Interviewer: The target is UPF0311 protein HRbin24_01903: MEMRFEHLFDISLRVGQPQDVGALREGQRIIAPVLEGKFSGPRLKGEVLPSGADWLVLNQDVARLDVRITLRTEDGALIYMTYGGVLRPFSHVMAHMVRGESPPAGSYYWYVTPRFETGNQNYAWLNDVVAVGVGAIGPGGTVDYSVYAMT

The starting minibinder is: DDDDDDELLENLIEFARAVFELVERNPNSEEAWQAVFYLYIVMKSSGLDDEEVRVEIIEDDDDDTITFVFTIVDDDGNEYVFRFTRR

A model of the two together, with the target as the first chain:
Amino acid sequence: MEMRFEHLFDISLRVGQPQDVGALREGQRIIAPVLEGKFSGPRLKGEVLPSGADWLVLNQDVARLDVRITLRTEDGALIYMTYGGVLRPFSHVMAHMVRGESPPAGSYYWYVTPRFETGNQNYAWLNDVVAVGVGAIGPGGTVDYSVYAMT
Amino acid sequence: DDDDDDELLENLIEFARAVFELVERNPNSEEAWQAVFYLYIVMKSSGLDDEEVRVEIIEDDDDDTITFVFTIVDDDGNEYVFRFTRR
């Protein structure tokens, strides 16, 4: 039995000033606002609204992601996108982000599991997909993902 | 394992150097000070003890400055000190 994937879209996020909630049992709670973004793929494209964030927990250089954002398609549909995931080692990836460059391939682990919700009939098929994404640092220090649906 | 601590120390030094370079290029930018604050959070949440990682914040009321001093000590005992002053 083989797993098969279809590319949904690429997405690029600009994140803002982190808010340090402080130490919890599981690690440091940090809220990283999503200030803007764009996404583009074979079946949908548009922008990321400035209403979301990542409520991540950082523990010993492992970030456990917890993101909630709203996508707006070019034709005006709203799609609620959420994802969890793991990014490690956080400090290594951050060093490259600060320099505006990607970390070397194979030097980090960054994967996410997005979910989607929308009432718009043109995009309602997103409600019923299982998706995965791979993270990278984009030009100028953006947070980028390539997002795929299992088929 | 012991290699996890060594890798973490190397990654902290790498990150601190990247932040230092950014601040040198853009000492008054919000981007630079966002990076300093990420470094501060990563350092204080590292799980390493004061023998390996130290963070000190120095406020100078006369100059209205705040200075962050990050110290990282590797397994060989080499000390790496990074100072960031905001006016």

Designer: None of these binders has been made or tested; all structures and binding effects are computed.

Interviewer: In N11Y+Q34M, binder Asn11 starts against target His92, while binder Gln34 lies along target Gly16 to Pro18, hydrogen-bonding to the Gln17 backbone. Gain, loss or neutral?

Designer: Neutral, as predicted. Tyr11 adds target Pro89, and Met34 keeps the packing without the hydrogen bond, so the changes may offset each other. The starting design remains our template.

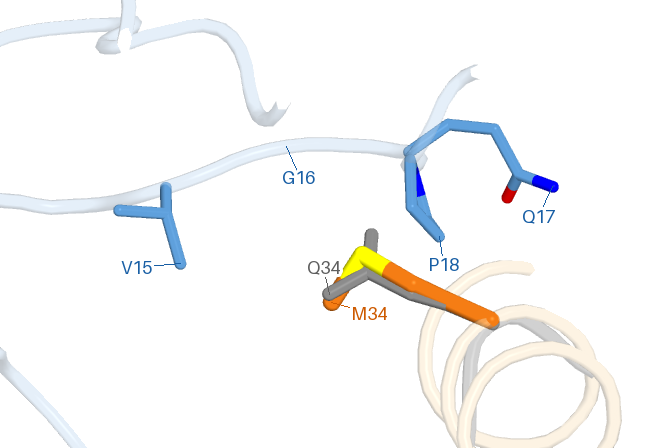
Q34M beside target Val15 to Pro18, with the old side chain gray, the new one orange and target residues blue. Throughout, dashed lines are the polar contacts of just the one model drawn; the text follows the consensus of the predictions, so the two can differ.

Interviewer: R17E+Q34M+Y40E changes Gln34 again, along with binder Arg17, which grazes target Arg99, and Tyr40, which has no lasting contact. Would swapping it in improve our hit?

Designer: Yes, a predicted improvement, and it becomes the template. Binder Tyr38 gains a hydrogen bond to the target's Gly16 backbone, Asn11 reaches target Pro89, and Ser45 moves from target Gln28 to Leu58. Removing a positive charge near Arg99 may help, though no mutation is isolated.

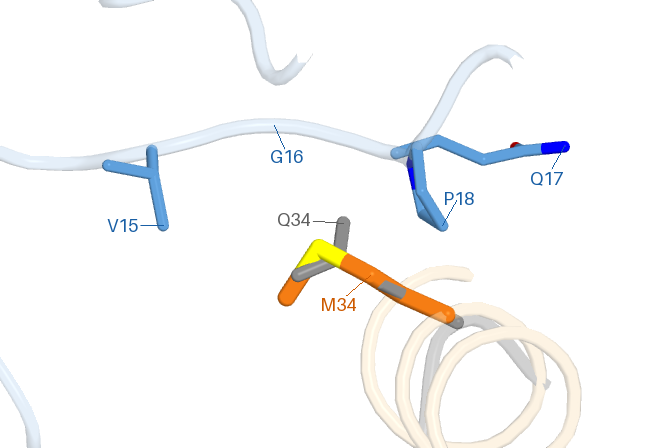
Q34M with target Val15 to Pro18.

Interviewer: Binder Val42 touches target Leu58 and Phe90, and Lys44 forms a salt bridge with target Asp20. Might V42I+K44R bind more poorly?

Designer: Yes, poorer binding is expected. Ile42 adds target Ser91, but Arg44 loses the salt bridge despite keeping the charge. That loss, or extra bulk at 42, could be responsible.

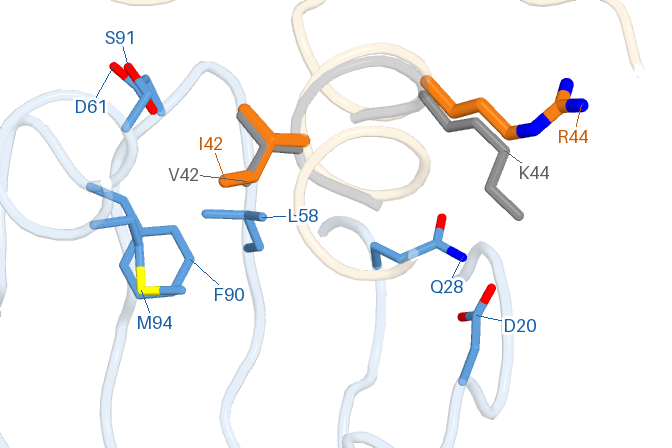
V42I+K44R with target residues including Asp20, Leu58 and Phe90.

Interviewer: F15I+F37Y+V42I revisits Val42. Binder Phe15 rests on target Ser91, Met94 and Ala95, and Phe37 on target Gln17 and Pro18. Does the mutant stick better?

Designer: No, predicted binding is far worse. The binder shifts, Ile15 keeps only Ala95, and Ile42 moves to target Met94, Ala95 and Val98. Tyr37 keeps its partners. The flat ring at 15 may be what seats the first helix.

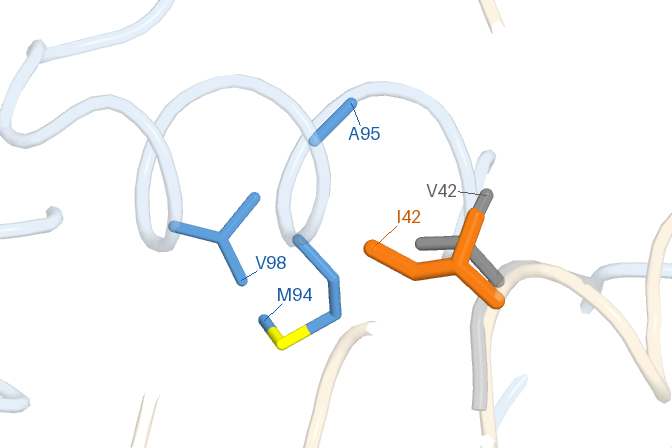
V42I near target Met94, Ala95 and Val98, with the old binder laid onto the new pose.

Interviewer: Binder Asn11 touches target Pro89 and His92, while Val19 only brushes target Val98. What happens to affinity with N11S+V19M?

Designer: Predicted affinity falls sharply. Ser11 loses its hold, Met19 presses on target Ala95 and Val98, and binder Glu14 loses its hydrogen bond to His92. Serine may be too short, or methionine may displace the helix.

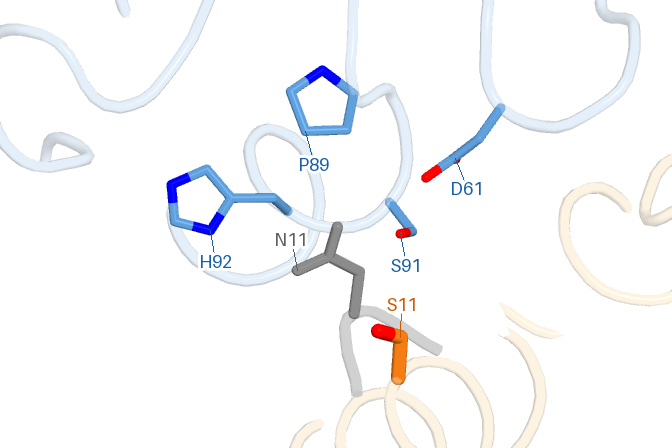
N11S with target Asp61, Pro89, Ser91 and His92.

Interviewer: Binder Glu21 pairs with target Arg99, and Leu22 leans on target Val98. How would you label E21D+L22A?

Designer: Neutral in the predictions. Asp21 preserves the salt bridge. Ala22 hardly reaches Val98, but binder Ala35 now does, perhaps compensating.

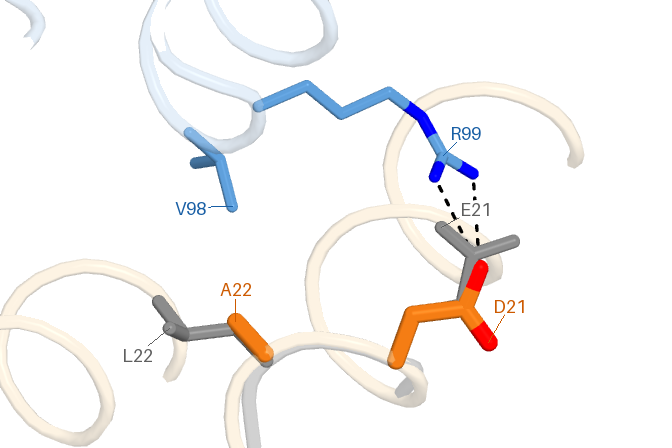
E21D+L22A beside target Val98 and Arg99.

Interviewer: Binder Ile41 covers target Pro18, Asp20, Gln28 and Ile30, and Val42 meets target Leu58 and Phe90. Would I41L+V42A improve on the template?

Designer: Yes, it is a computed improvement and our new template. Leu41 gives up Gln28, and Ala42 keeps only Phe90. Those reduced contacts don't explain the gain. Less branching near the backbone may help, since leucine and alanine favor helices more than isoleucine and valine do.

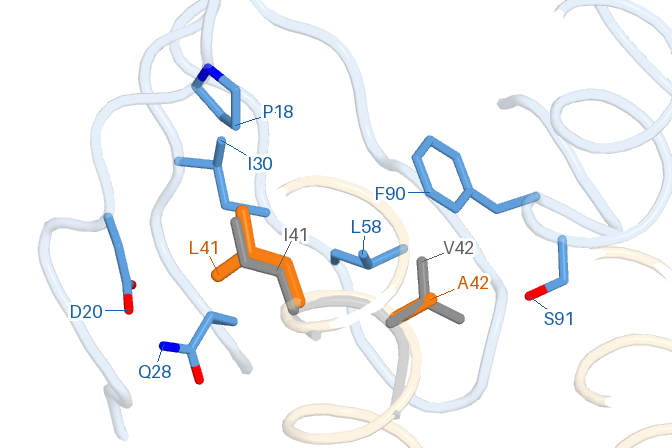
I41L+V42A with target residues including Pro18, Ile30 and Phe90.

Interviewer: Binder Leu8 touches target Asp61. Ser45 touches target Leu58 and shares a backbone hydrogen bond with target Gln60. Should L8R+S45A bind more weakly?

Designer: No, predicted binding is similar. Arg8 touches Gln60 and Asp61 without forming a salt bridge. Ala45 keeps both interactions, suggesting the serine hydroxyl is dispensable.

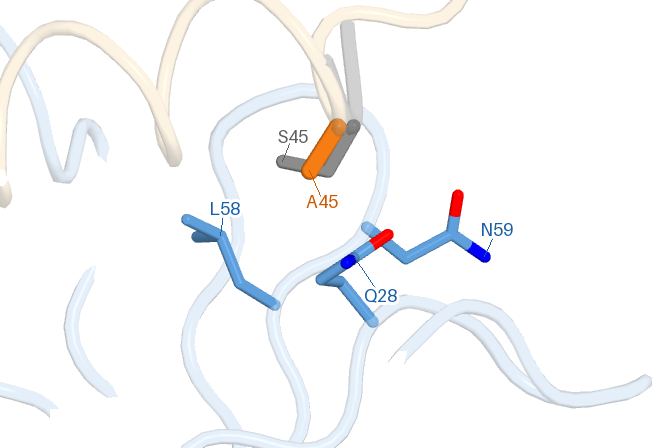
S45A near target Gln28, Leu58 and Asn59.

Interviewer: L8R+E21D replaces the binder's leucine at target Asp61 and its glutamate at target Arg99. Does that strengthen binding?

Designer: No, modelled binding stays roughly where it was. Arg8 again adds Gln60, and Asp21 holds the salt bridge, so either acid seems to serve.

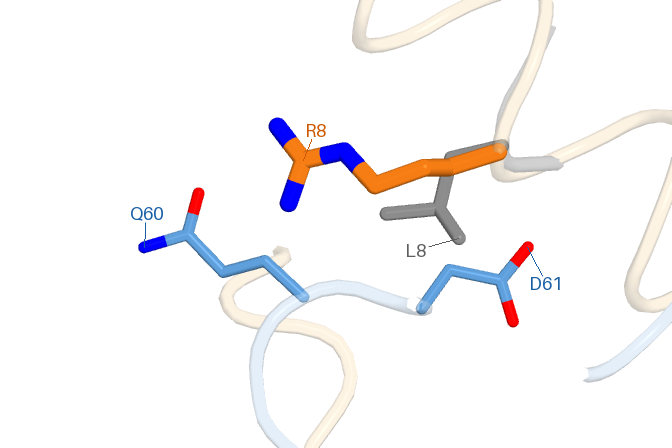
L8R beside target Gln60 and Asp61.

Interviewer: L8N+Y38F changes Leu8 and also binder Tyr38, which hydrogen-bonds to the target's Gly16 backbone and contacts its Pro18 and Met94. What happens to affinity?

Designer: It is predicted to fall. Asn8 scarcely reaches target Asp61. Phe38 adds target Phe90 but has no hydroxyl for the hydrogen bond. Either loss could matter.

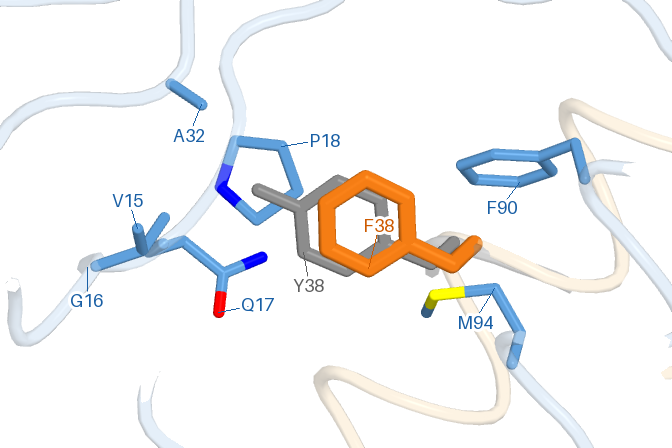
Y38F with target residues including Gly16, Pro18, Phe90 and Met94.

Interviewer: L8R+N28K+S45A combines the mutations facing target Asp61, Leu58 and Gln60 with one at binder Asn28, a loop residue without a stable partner. Gain, loss or neutral?

Designer: Computed as neutral. Arg8 and Ala45 behave as before, and Lys28 finds no partner either, which probably explains its lack of effect.

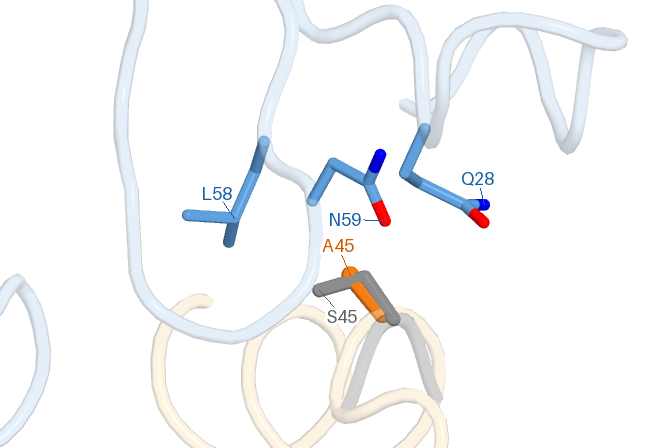
S45A with target Gln28, Leu58 and Asn59.

Interviewer: Binder Asn11 now touches target Pro89, Glu21 pairs with target Arg99, and Ser46 skims target Gln60. Would N11A+E21Q+S46G be an upgrade?

Designer: No, a large predicted setback. Ala11 makes only glancing contacts, neutral Gln21 cannot form the salt bridge, and Gly46 still skims Gln60. Since Tyr11 and Asp21 were tolerated, lost reach at 11 and lost charge at 21 are both plausible causes.

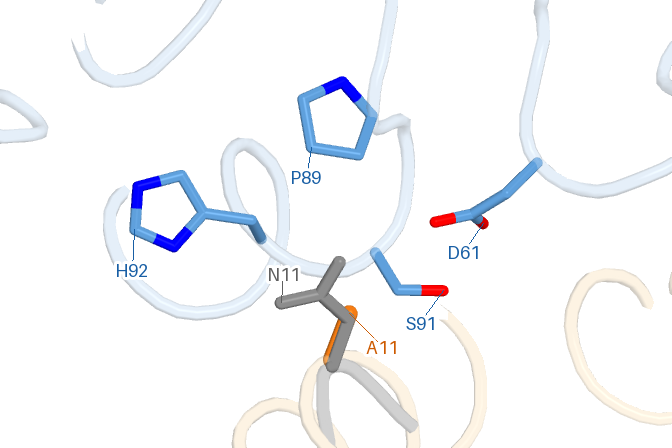
N11A near target Asp61, Pro89, Ser91 and His92.

Interviewer: Binder Phe15 sits on target Ser91, Met94 and Ala95, Ala18 on target Ala95, Val98 and Arg99, and Ser45 by target Leu58 and Gln60. Might F15V+A18T+S45T bind more poorly?

Designer: Yes, much poorer binding is expected. Val15 slides to Ala95, Val98 and Arg99, Thr18 loses contact, and Thr45 loses the backbone hydrogen bond. These branched side chains may fit the surface badly.

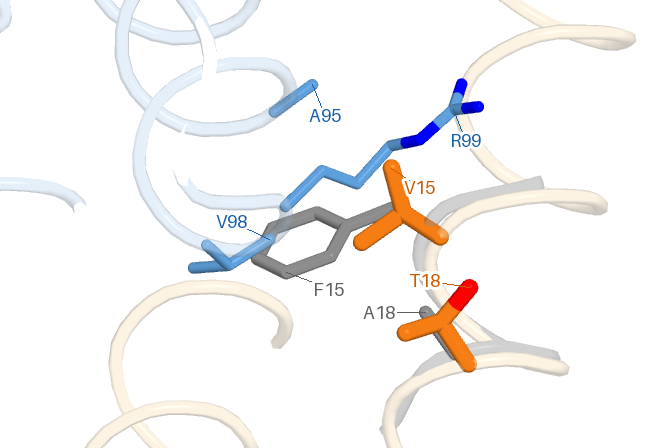
F15V+A18T near target Ala95, Val98 and Arg99, with the old binder overlaid on the new pose.

Interviewer: F15P+A18S+E21S changes those same binder residues at 15 and 18, plus the partner of target Arg99. Does it stick better?

Designer: No, it is modelled to bind far worse, in a shifted pose. Binder Pro15 touches only target Ala95 and Arg99, Ser18 only Arg99, and Ser21 loses the salt bridge. Losing the ring and charge probably hurts, and proline may distort the helix.

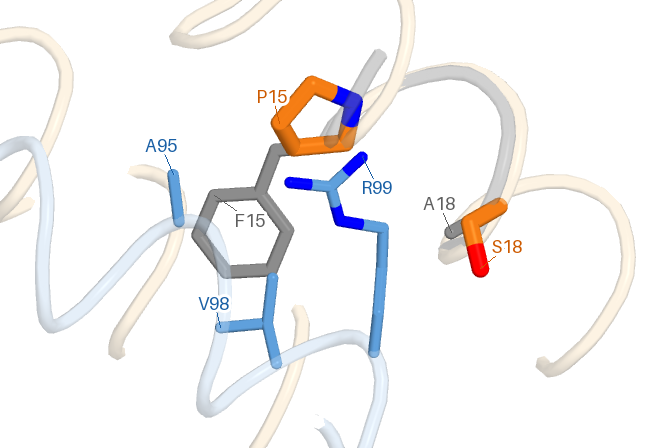
F15P+A18S near target Ala95, Val98 and Arg99, with the old binder placed on the new pose.

Interviewer: Binder Glu14 hydrogen-bonds to target His92 and His96, and Leu41 contacts target Pro18, Asp20 and Ile30. What does E14D+L41R do to affinity?

Designer: Predicted affinity holds steady. Asp14 forms a salt bridge with target Arg99, and Arg41 forms one with Asp20. These may balance the loss of the histidine bonds and of binder Tyr38's bond to Gly16.

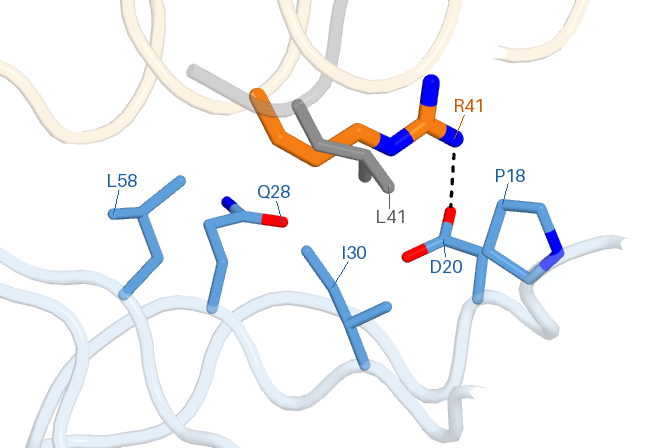
L41R with target Pro18, Asp20, Gln28, Ile30 and Leu58.

Interviewer: Binder Ala18 nestles against target Ala95, Val98 and Arg99, while Ser46 just reaches target Gln60. How do you label A18P+S46V?

Designer: A predicted loss. Binder Pro18 keeps those neighbors and Val46 remains peripheral, but Glu14 loses its bond to target His96 and Glu21 its salt bridge. Proline may bend the helix that aligns them.

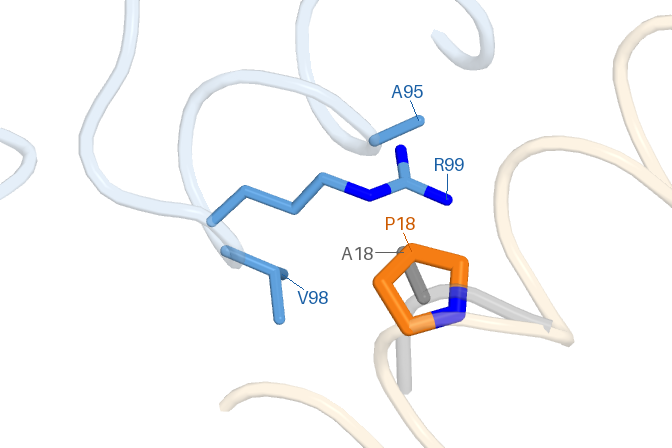
A18P against target Ala95, Val98 and Arg99.

Interviewer: Which design comes out best?

Designer: The one carrying R17E+Q34M+Y40E+I41L+V42A, predicted to bind better than the start: DDDDDDELLENLIEFAEAVFELVERNPNSEEAWMAVFYLELAMKSSGLDDEEVRVEIIEDDDDDTITFVFTIVDDDGNEYVFRFTRR

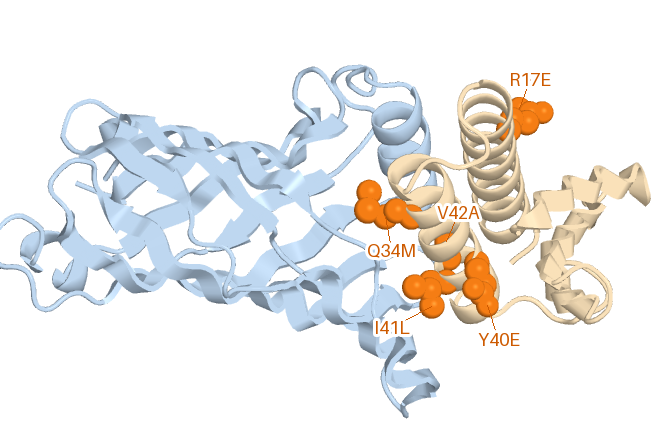
The final complex, with the target pale blue, the binder pale orange and side chains that differ from the start as orange spheres.

Interviewer: What does this target want from a binder?

Designer: The predictions favor two helices, though every mutant combines changes, so individual roles are inferred. The binder's first helix wants Phe15 against target Ser91, Met94 and Ala95, a small alanine at 18, and acids at 14 and 21 toward target His92, His96 and Arg99. Position 11 accepts asparagine or tyrosine, and position 8 leucine or arginine.

On the second helix, they favor Met34 and Phe37 along target Gly16 to Pro18, Tyr38 bonding to the Gly16 backbone, Leu41 over target Ile30, a small Ala42 against target Phe90, and Lys44 paired with target Asp20. Serine or alanine suits 45.

They argue against replacing the ring at 15, shrinking 11, enlarging 42, removing the charge at 21, or putting proline in the first helix.